# Reading a Leucine-Rich Helical Surface: Notes on a Nanobody Against FlgN

## The site and the starting interface

The chemical problem here is a helical surface that is greasy and charged at once. The target is the flagellar biosynthesis protein FlgN from Desulfurobacterium, possibly one domain of it. FlgN proteins are known as chaperones in the export of flagellar parts. The stretch of interest is mostly helix. Leucines such as L45, L56, L75 and L78 offer a hydrophobic surface, but R42, K54 and K71 bring positive charge, while E67, D82 and E85 bring negative charge. A binder has to cover the leucines without stranding charge, and to meet the charged residues with suitable partners.

The binder is a nanobody, a single antibody domain that reaches its target mainly through three loops, CDR1 to CDR3. Residues are numbered sequentially along each chain as shown, not by an antibody scheme. Structures and binding changes alike are computed by a structure prediction model; nothing here is measured in the lab.

Target sequence: MNVKEELDTLVKLLEEENILLKKGITEPKAADRLLQISKEKRNILAELAKLEAKDLNPFKETIEKIEELNKRNSLLLLNNMDMLEETVKALIPEEYIEVYSKDGKLAQNRSIFGKKV

Starting binder sequence: QVQLVESGGGLVQAGDSLRVSCAGSGFTFRRFAMGWFRQAPGKEREFVASINTDGGTNYADSVRGRFTISRDNAESMMYLQMNSLKPEDTAVYYCAAPLEDYEGPAFRIMANYWGQGTQVTVSS

Folding the sequences together gives this model.
């Protein structure tokens, strides 16, 4: 395993992820690419998990960049999740959304969109 | 506005048990893999345990069999049950979160939300 190459690949993936998250996840191609990036990141991180923390010390600058990019991307992802939830609520009557959103409060009136099959 | 707050630290005797807790707010708790790290004075922060979104767990070799991580998504809480404590377990214990499942040193790389820590001191 070339640790430097793996870390550089992770930086590139996080940079692409950042761009896609800034654009939003409503485009199908963007959503598909984000899922593929997640798989690729997980593969790299699985290899890095075999190392001890001391093996990462020579790459401190790159590690710090990864941590910074990941922090920013995690915030953008949370914002996208919030926006997606609001979009779903706008498309589905409030009664139906309440049926699915929280424990106990969701058993009230059903809308025509929440009809039983 | 993600917040992680640890509690439950204290001073105990070697061989005792202690449970530390992490309260999460500002996010949908069940969507995050969570973990515990610790930092002893003068040492690097080290991985202790993680629990992923489906409940799968990982442990550092130094704590395996003695520590148990768990989570309660309904209460937005993560716990670390620490049994058979040793003086070497003395550290500040931090909870941490990423959005995806990670483990070991990779968890640290991707963890971007950290609590302020709770002190655990084990006397001989």
């Amino acid at each position: 395993m070339n640790v430097k190459e793996e870390l550089d690949t992770l930086v590139k993936l996080l940079e692409e992820e950042n761009i896609l998250l800034k654009k939003g996840i409503t485009e199908p191609k963007a959503a598909d690419r984000l899922l593929q990036i997640s798989k690729e990141k997980r593969n790299i991180l699985a290899e890095l998990a075999k190392l001890e923390a001391k093996d990462l010390n020579p790459f401190k600058e790159t590690i710090e960049k990864i941590e910074e990019l990941n922090k920013r991307n995690s915030l953008l992802l949370l914002n996208n999740m919030d926006m997606l939830e609001e979009t779903v609520k706008a498309l589905i009557p409030e009664e139906y959304i309440e049926v699915y959103s929280k424990d106990g409060k969701l058993a009230q009136n059903r809308s025509i969109f929440g009809k039983k099959v | 506005q993600v917040q992680l707050v640890e509690s439950g630290g204290g001073l105990v005797q070697a061989g005792d048990s202690l449970r530390v807790s992490c309260a999460g707010s500002g996010f949908t708790f069940r969507r995050f893999a969570m973990g515990w790290f610790r930092q002893a004075p003068g040492k690097e922060r080290e991985f202790v345990a993680s629990i992923n979104t489906d409940g799968g767990t990982n442990y550092a070799d130094s704590v395996r069999g003695r520590f148990t991580i768990s989570r309660d998504n309904a209460e937005s809480m993560m716990y670390l049950q620490m049994n058979s404590l040793k003086p070497e377990d003395t550290a500040v214990y931090y909870c941490a979160a990423p959005l995806e499942d990670y483990e070991g040193p990779a968890f640290r790389i991707m963890a971007n939300y950290w609590g302020q820590g709770t002190q655990v001191t084990v006397s001989s």

In the starting model, CDR3 does most of the work. Binder residues L99, Y102, P105, A106, I109 and M110 lie against the target's hydrophobic residues, and M110 also makes a backbone hydrogen bond to target N70. Binder E100 pairs with target R42, although it also sits near the like-charged E17. Binder R108 pairs with target E67. From CDR1, binder R31 packs against target M81 and forms a salt bridge with E85. Framework residue E44 hydrogen-bonds to target N57.

Each mutant below is compared with the parent sequence, meaning the best design up to that point.

## The end of CDR3, over K71, S74 and L75

The first mutant carries the substitution N112->M, near the end of CDR3. It strongly outperforms the starting design in silico, and M112 enters the parent sequence. Before the change, N112 packs against target K71 and hydrogen-bonds to S74. Afterward, M112 packs against S74 and L75. The model also loses the contact between binder L99 and target L77, and the salt bridge from binder R108 to target E67, so the gain comes despite losses elsewhere. A plausible reason is that methionine offers a larger, hydrophobic side chain to a surface that includes L75.

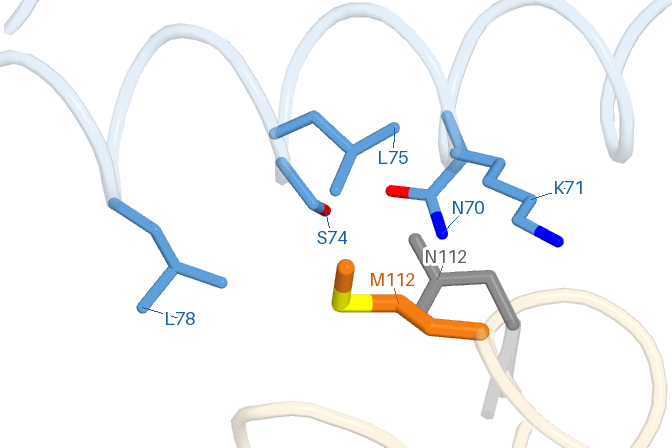
Close-up of N112->M, with the old side chain in gray, the new one in orange and target residues N70, K71, S74, L75 and L78 in blue. The close-ups each come from a single predicted structure, whose polar contacts are dashed; the description keeps to bonds found in a majority of the models.

Next door, the substitution Y113->L replaces an aromatic residue with an aliphatic one. It is computed to be highly unfavorable, and the parent sequence stands. In the parent, Y113 only grazes target K71 and L75. With leucine there, the model no longer settles on a reliable placement of the binder, so there are no new contacts to interpret. Leucine keeps the hydrophobic character but lacks the aromatic ring, which may be what matters.

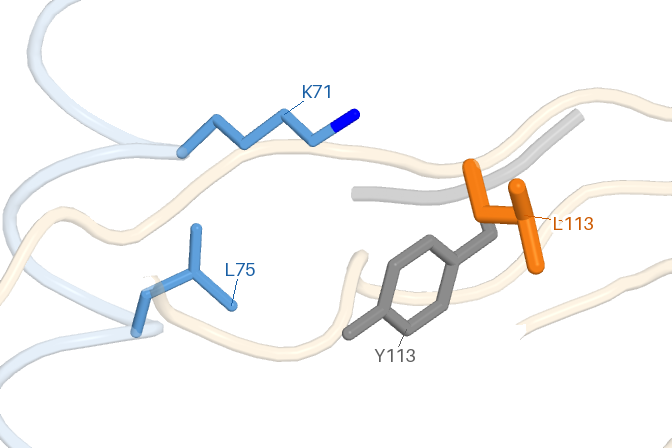
Close-up of Y113->L, with the variant laid onto the parent's pose, near target residues K71 and L75.

The same position is then given a small, polar side chain, Y113->T. Predicted binding is again far weaker, and tyrosine stays. The light contacts with target K71 and L75 are replaced by an uncertain pose. Threonine, too, lacks the ring, so this result fits the same inference.

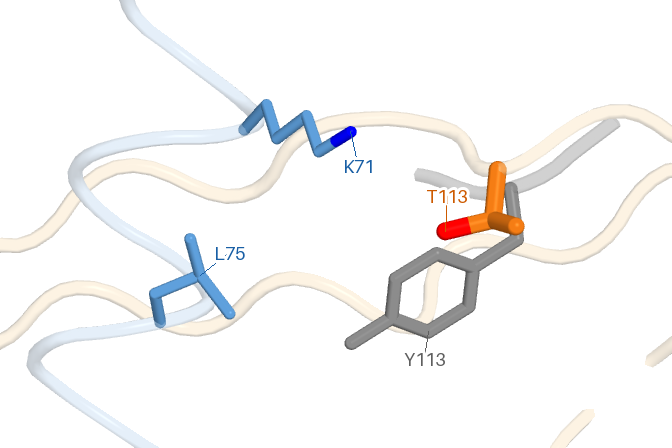
Close-up of Y113->T, with the variant laid onto the parent's pose, near target residues K71 and L75.

A third substitution here, Y113->I, introduces a branched aliphatic side chain. This mutant also underperforms by a wide margin in silico, and the parent sequence is unchanged. Once more, no dependable pose emerges. Leucine, threonine and isoleucine differ in shape and polarity, but none is aromatic. Still, the parent's slight contacts at Y113 look too small to account for losses of this size. The tyrosine may also help to hold the loop itself, which the contacts cannot show.

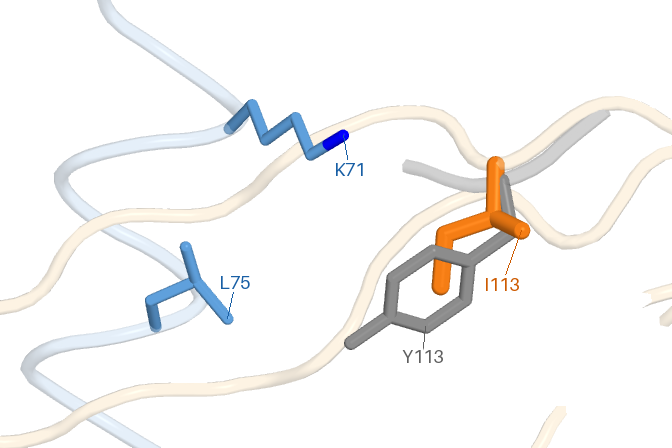
Close-up of Y113->I, with the variant laid onto the parent's pose, near target residues K71 and L75.

## CDR3 at A53 and L56, with a look at CDR2

The substitution P105->I falls in the middle of CDR3. Predicted binding is stronger, and I105 joins M112 in the parent sequence. The old proline packs against target A49, L51 and L56; the new isoleucine packs against A53 and L56. Elsewhere, the backbone of binder D101 gains a hydrogen bond to target R42, while binder I109 gives up its contact with target I66. Isoleucine's larger aliphatic side chain probably suits this hydrophobic patch, though the changes around it may contribute as well.

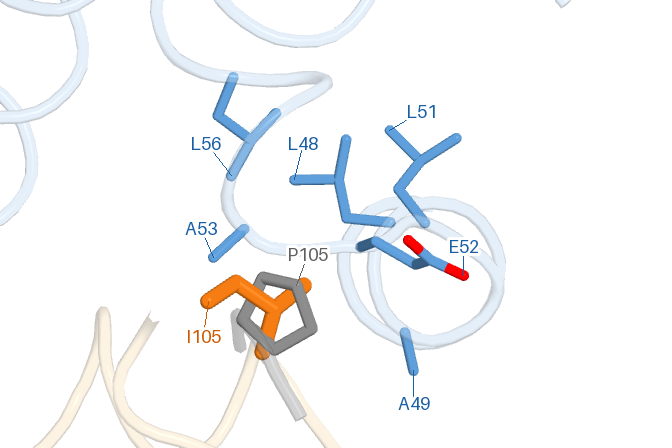
Close-up of P105->I, with target residues L48, A49, L51, E52, A53 and L56.

In CDR2, the substitution D54->E lengthens an acidic side chain without changing its charge. The prediction is essentially level with the parent, which is kept as it is. Neither D54 nor E54 makes a steady contact with the target, so a neutral result is unsurprising. The model does lose the packing of binder R31 against target M81, but with no clear cost to the outcome.

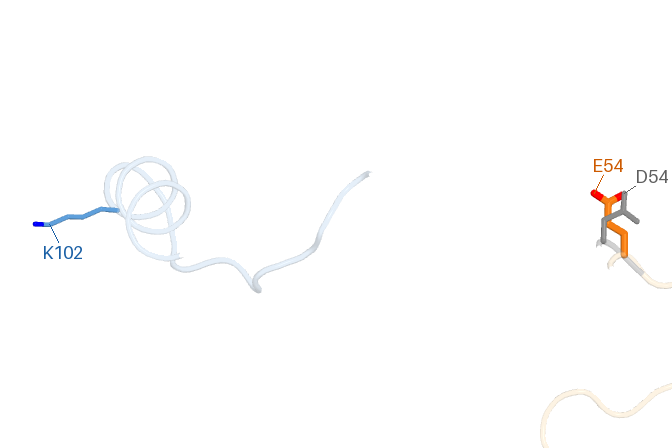
Close-up of D54->E, with target residue K102.

## CDR1 and the acidic residues D82 and E85

In CDR1, the substitution R31->S exchanges a long, positively charged side chain for a short, neutral one. It is computed to be unfavorable, so the arginine is retained. In the parent, R31 packs against target M81 and forms salt bridges with D82 and E85. S31 merely brushes target V117. The whole pose shifts, and the neighboring binder residue R30 loses its own salt bridge with E85. The likely reason is charge: serine cannot pair with the two acids as arginine does.

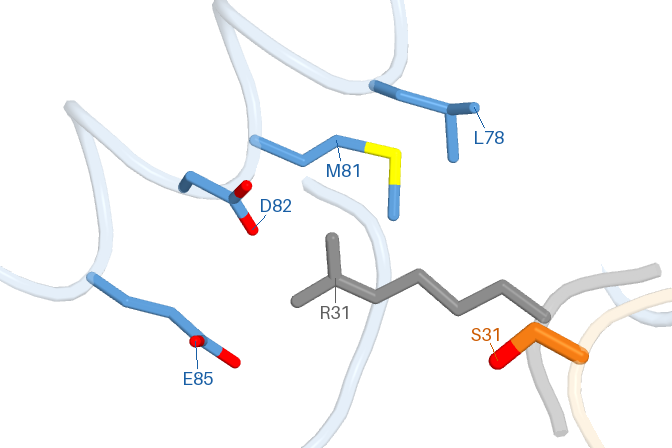
Close-up of R31->S, with target residues L78, M81, D82 and E85.

## CDR3 along the leucines

Near the start of CDR3, the substitution L99->T makes a hydrophobic side chain smaller and more polar. This mutant underperforms in silico, and the parent keeps its leucine. L99 packs against target S74 and L78, whereas T99 holds on to L78 alone. Reduced hydrophobic bulk is a reasonable explanation beside a leucine-rich helix.

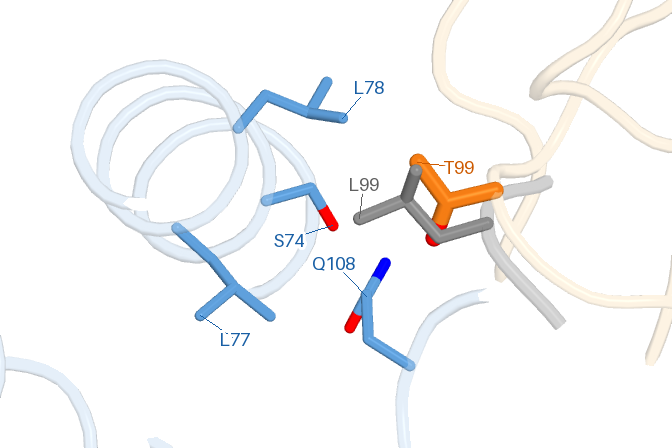
Close-up of L99->T, with target residues S74, L77, L78 and Q108.

The substitution L99->I is gentler, since it keeps the side chain hydrophobic and equal in size. Even so, predicted binding is weaker, and L99 remains. I99 packs against the same two target residues, S74 and L78. What disappears is the salt bridge between binder R30 and target E85, some way from the edit. The direct contacts do not explain the loss; the different branching of isoleucine may matter, but that is only a possibility.

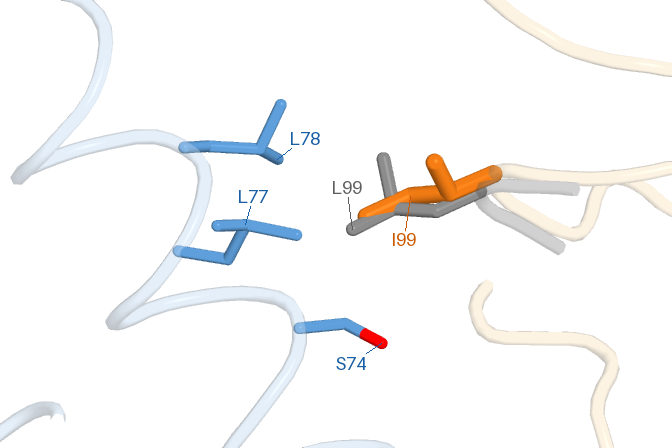
Close-up of L99->I, with target residues S74, L77 and L78.

Further along the loop, the substitution I109->L makes the reverse exchange. It, too, is computed to be unfavorable, and the parent sequence carries on with isoleucine. Both side chains pack against target I63, and no other contact change stands out. The contacts therefore offer no explanation. The comparison is a useful caution: side chains of equal size and similar greasiness are not always interchangeable.

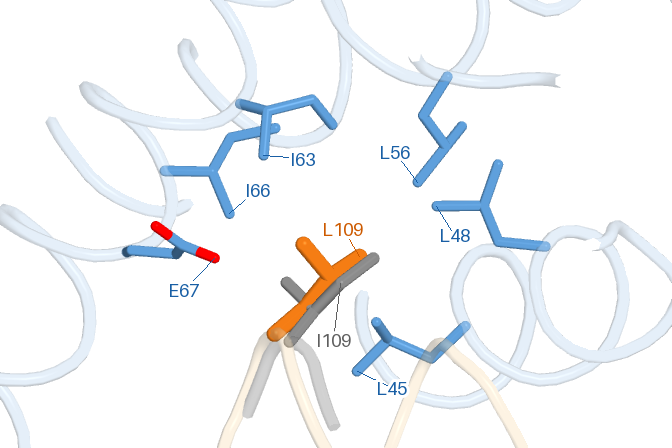
Close-up of I109->L, with target residues L45, L48, L56, I63, I66 and E67.

The substitution A106->I adds hydrophobic bulk in the middle of CDR3. The mutant falls behind its parent in silico, and alanine stays. Judged by its own contacts, it might look like an improvement: A106 packs against target L45 alone, while I106 reaches L45, L48 and A49. However, the backbone hydrogen bond from binder D101 to target R42 is lost. The larger side chain may disturb the loop around it, at a cost that the extra packing does not repay.

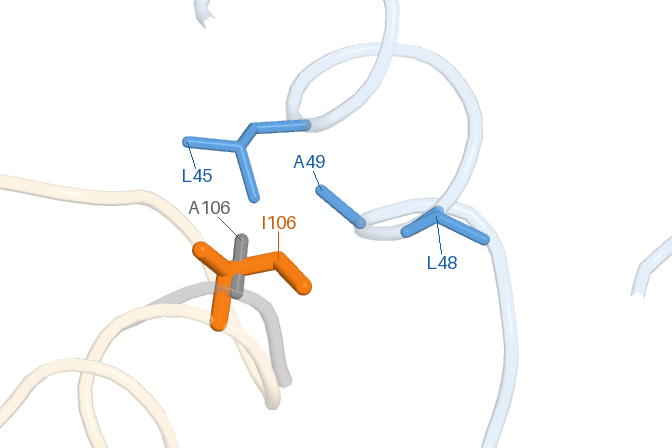
Close-up of A106->I, with target residues L45, L48 and A49.

## CDR1 at L78 and CDR3 at R42

Back in CDR1, the substitution F32->V trades an aromatic ring for a small aliphatic side chain. Predicted binding is far weaker, and F32 is kept. In the parent, the phenylalanine packs against target L78. With valine, the model gives no trustworthy placement of the binder. Valine is still hydrophobic, so the loss probably reflects its smaller size, the missing ring, or both.

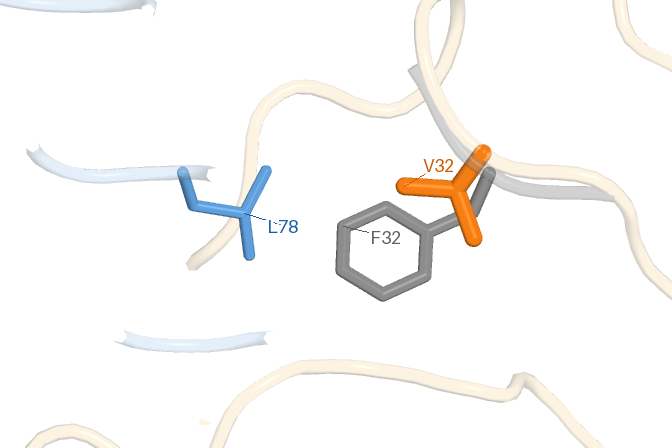
Close-up of F32->V, with the variant laid onto the parent's pose, near target residue L78.

The substitution E100->Q, in CDR3, removes a negative charge while barely changing the size of the side chain. The result is about even with the parent, which does not change. E100 forms a salt bridge with target R42, and Q100 makes no steady contact with the target at all. Losing an apparent charge pair would be expected to hurt, yet here the prediction hardly moves. This salt bridge seems to add little in the modelled interface.

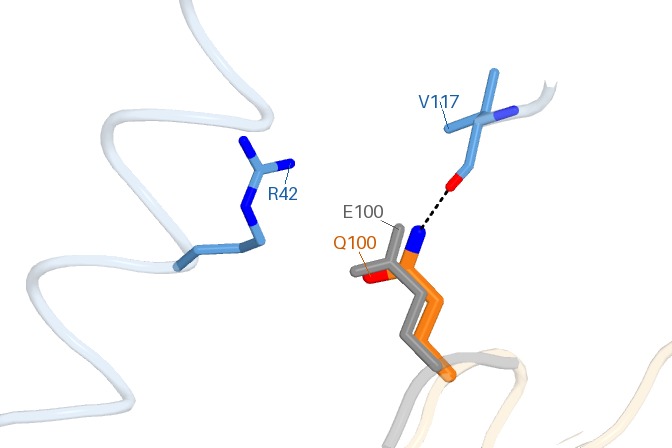
Close-up of E100->Q, with target residues R42 and V117.

Position 99 returns with an aromatic residue in the substitution L99->F. Predicted binding is weaker, so leucine holds its place. F99 packs against target L77, L78 and M81, a wider hydrophobic set than the parent's S74 and L78, but it gives up S74. More hydrophobic contact does not bring a better outcome. The larger, flat ring may fit less well than leucine, although the contacts alone do not settle the matter.

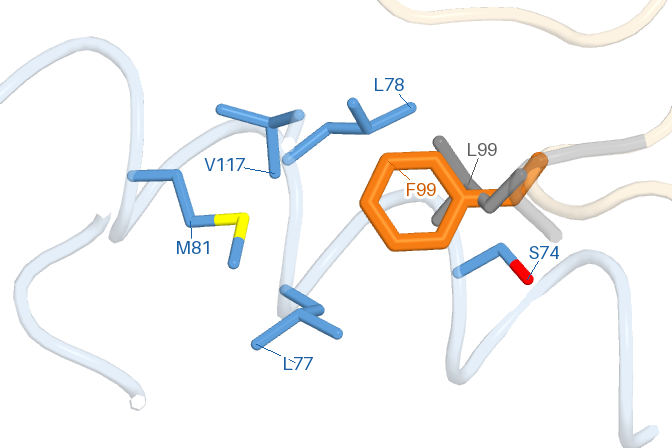
Close-up of L99->F, with target residues S74, L77, L78, M81 and V117.

## The core of CDR3, from L45 to E67

The substitution M110->H puts a polar ring where the parent has a flexible hydrophobic side chain. It is computed to be highly unfavorable, and methionine stays in the parent sequence. M110 packs against target L45 and N70, and its backbone hydrogen-bonds to N70. The histidine mutant has no reliable pose, so the fate of each contact cannot be followed. Histidine's greater polarity is a likely handicap next to L45.

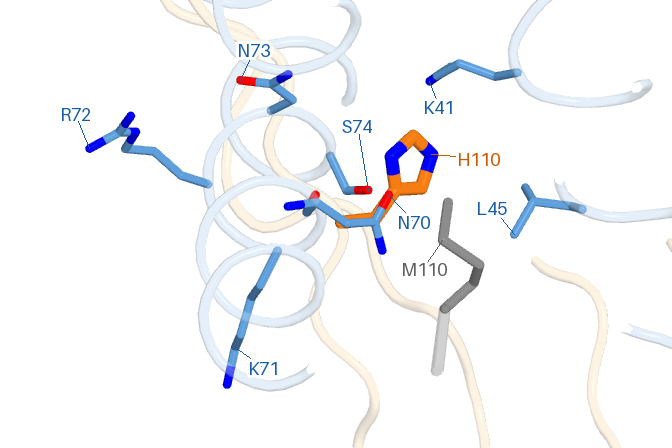
Close-up of M110->H, with the variant laid onto the parent's pose, near target residues K41, L45, N70, K71, R72, N73 and S74.

Position 106 is now given a rigid residue through the substitution A106->P. This mutant underperforms severely in silico, and the alanine is retained. The parent's A106 packs against target L45; with proline, the modelled placement becomes unreliable. Proline restricts the backbone, so it may keep the loop from taking the shape that the parent uses.

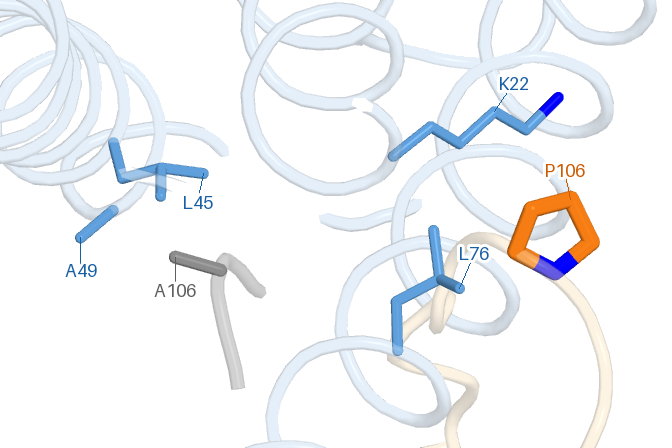
Close-up of A106->P, with the variant laid onto the parent's pose, near target residues K22, L45, A49 and L76.

Two positions along, the substitution R108->G removes a long, charged side chain entirely. It outperforms the parent in silico, and G108 is carried forward alongside M112 and I105. In this parent, R108 only skims target A53 and E67, having lost its salt bridge with E67 when M112 came in. G108 still lightly touches E67. Meanwhile, framework residue E44 gains packing against target K54 and a hydrogen bond to N57, while binder I109 loses its contact with I63. Shedding a bulky, charged side chain that has little to hold may let the surroundings settle better, though that remains an inference.

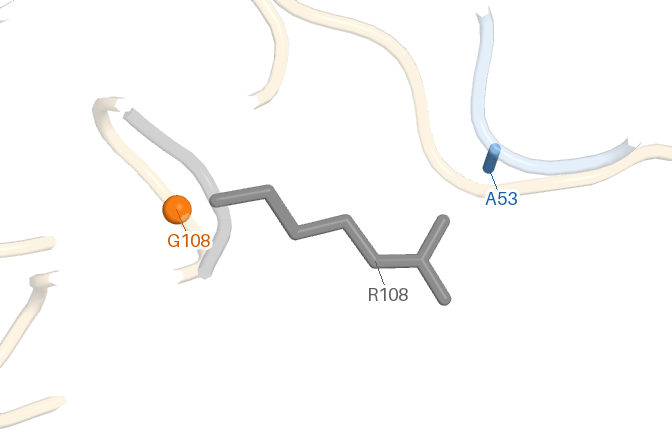
Close-up of R108->G, with target residue A53.

## The best design

The overall best design is the parent sequence with all three favorable substitutions: N112->M, P105->I and R108->G. Its predicted binding is far stronger than that of the starting design, and the model places it with confidence.

Best binder sequence: QVQLVESGGGLVQAGDSLRVSCAGSGFTFRRFAMGWFRQAPGKEREFVASINTDGGTNYADSVRGRFTISRDNAESMMYLQMNSLKPEDTAVYYCAAPLEDYEGIAFGIMAMYWGQGTQVTVSS

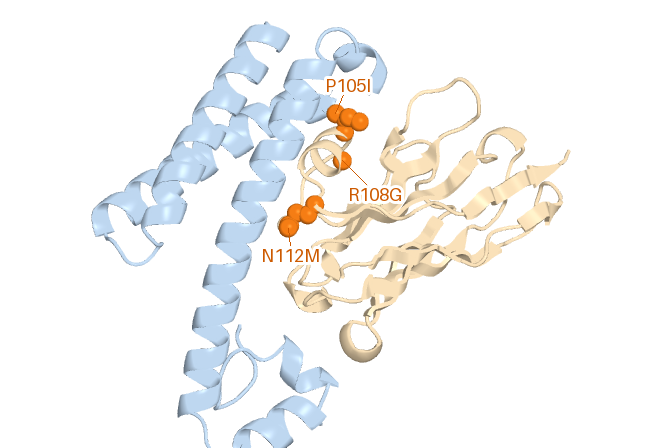
The whole complex, with the target in pale blue, the binder in pale orange and the side chains that differ from the starting design as orange spheres.

## What this target wants from a binder

The predictions favor a CDR3 that lays well-chosen hydrophobic side chains along the helices. At 112, methionine over target S74 and L75 is favored over asparagine. At 105, isoleucine against A53 and L56 is favored over proline. Methionine is strongly preferred to histidine at 110, beside L45 and N70.

Greasiness alone is not enough. Leucine at 99 is favored over threonine, isoleucine and phenylalanine, and isoleucine at 109 over leucine. Position 106 favors small, unconstrained alanine: isoleucine makes more contacts there yet is predicted to be worse, and proline is far worse. When choosing edits, then, a longer contact list is weak evidence by itself.

Two aromatic residues appear hard to replace. Y113, near K71 and L75, does not tolerate leucine, threonine or isoleucine in the model, and F32, against L78, does not tolerate valine. No other aromatic residue is tried at either position, so the need for a ring is likely rather than shown.

Charge is worth keeping where it is well used. Arginine at 31, facing target D82 and E85, is favored over serine. By contrast, E100 can lose its salt bridge with R42 at little predicted cost, and R108 is better replaced by glycine once its hold on E67 has weakened. D54, away from the target, accepts glutamate with no clear change.

In short, the predictions favor keeping the aromatic residues and R31, matching hydrophobic shape to the leucines with care, and avoiding three things: polar replacements in the greasy core, proline or added bulk at 106, and long charged side chains without a firm partner.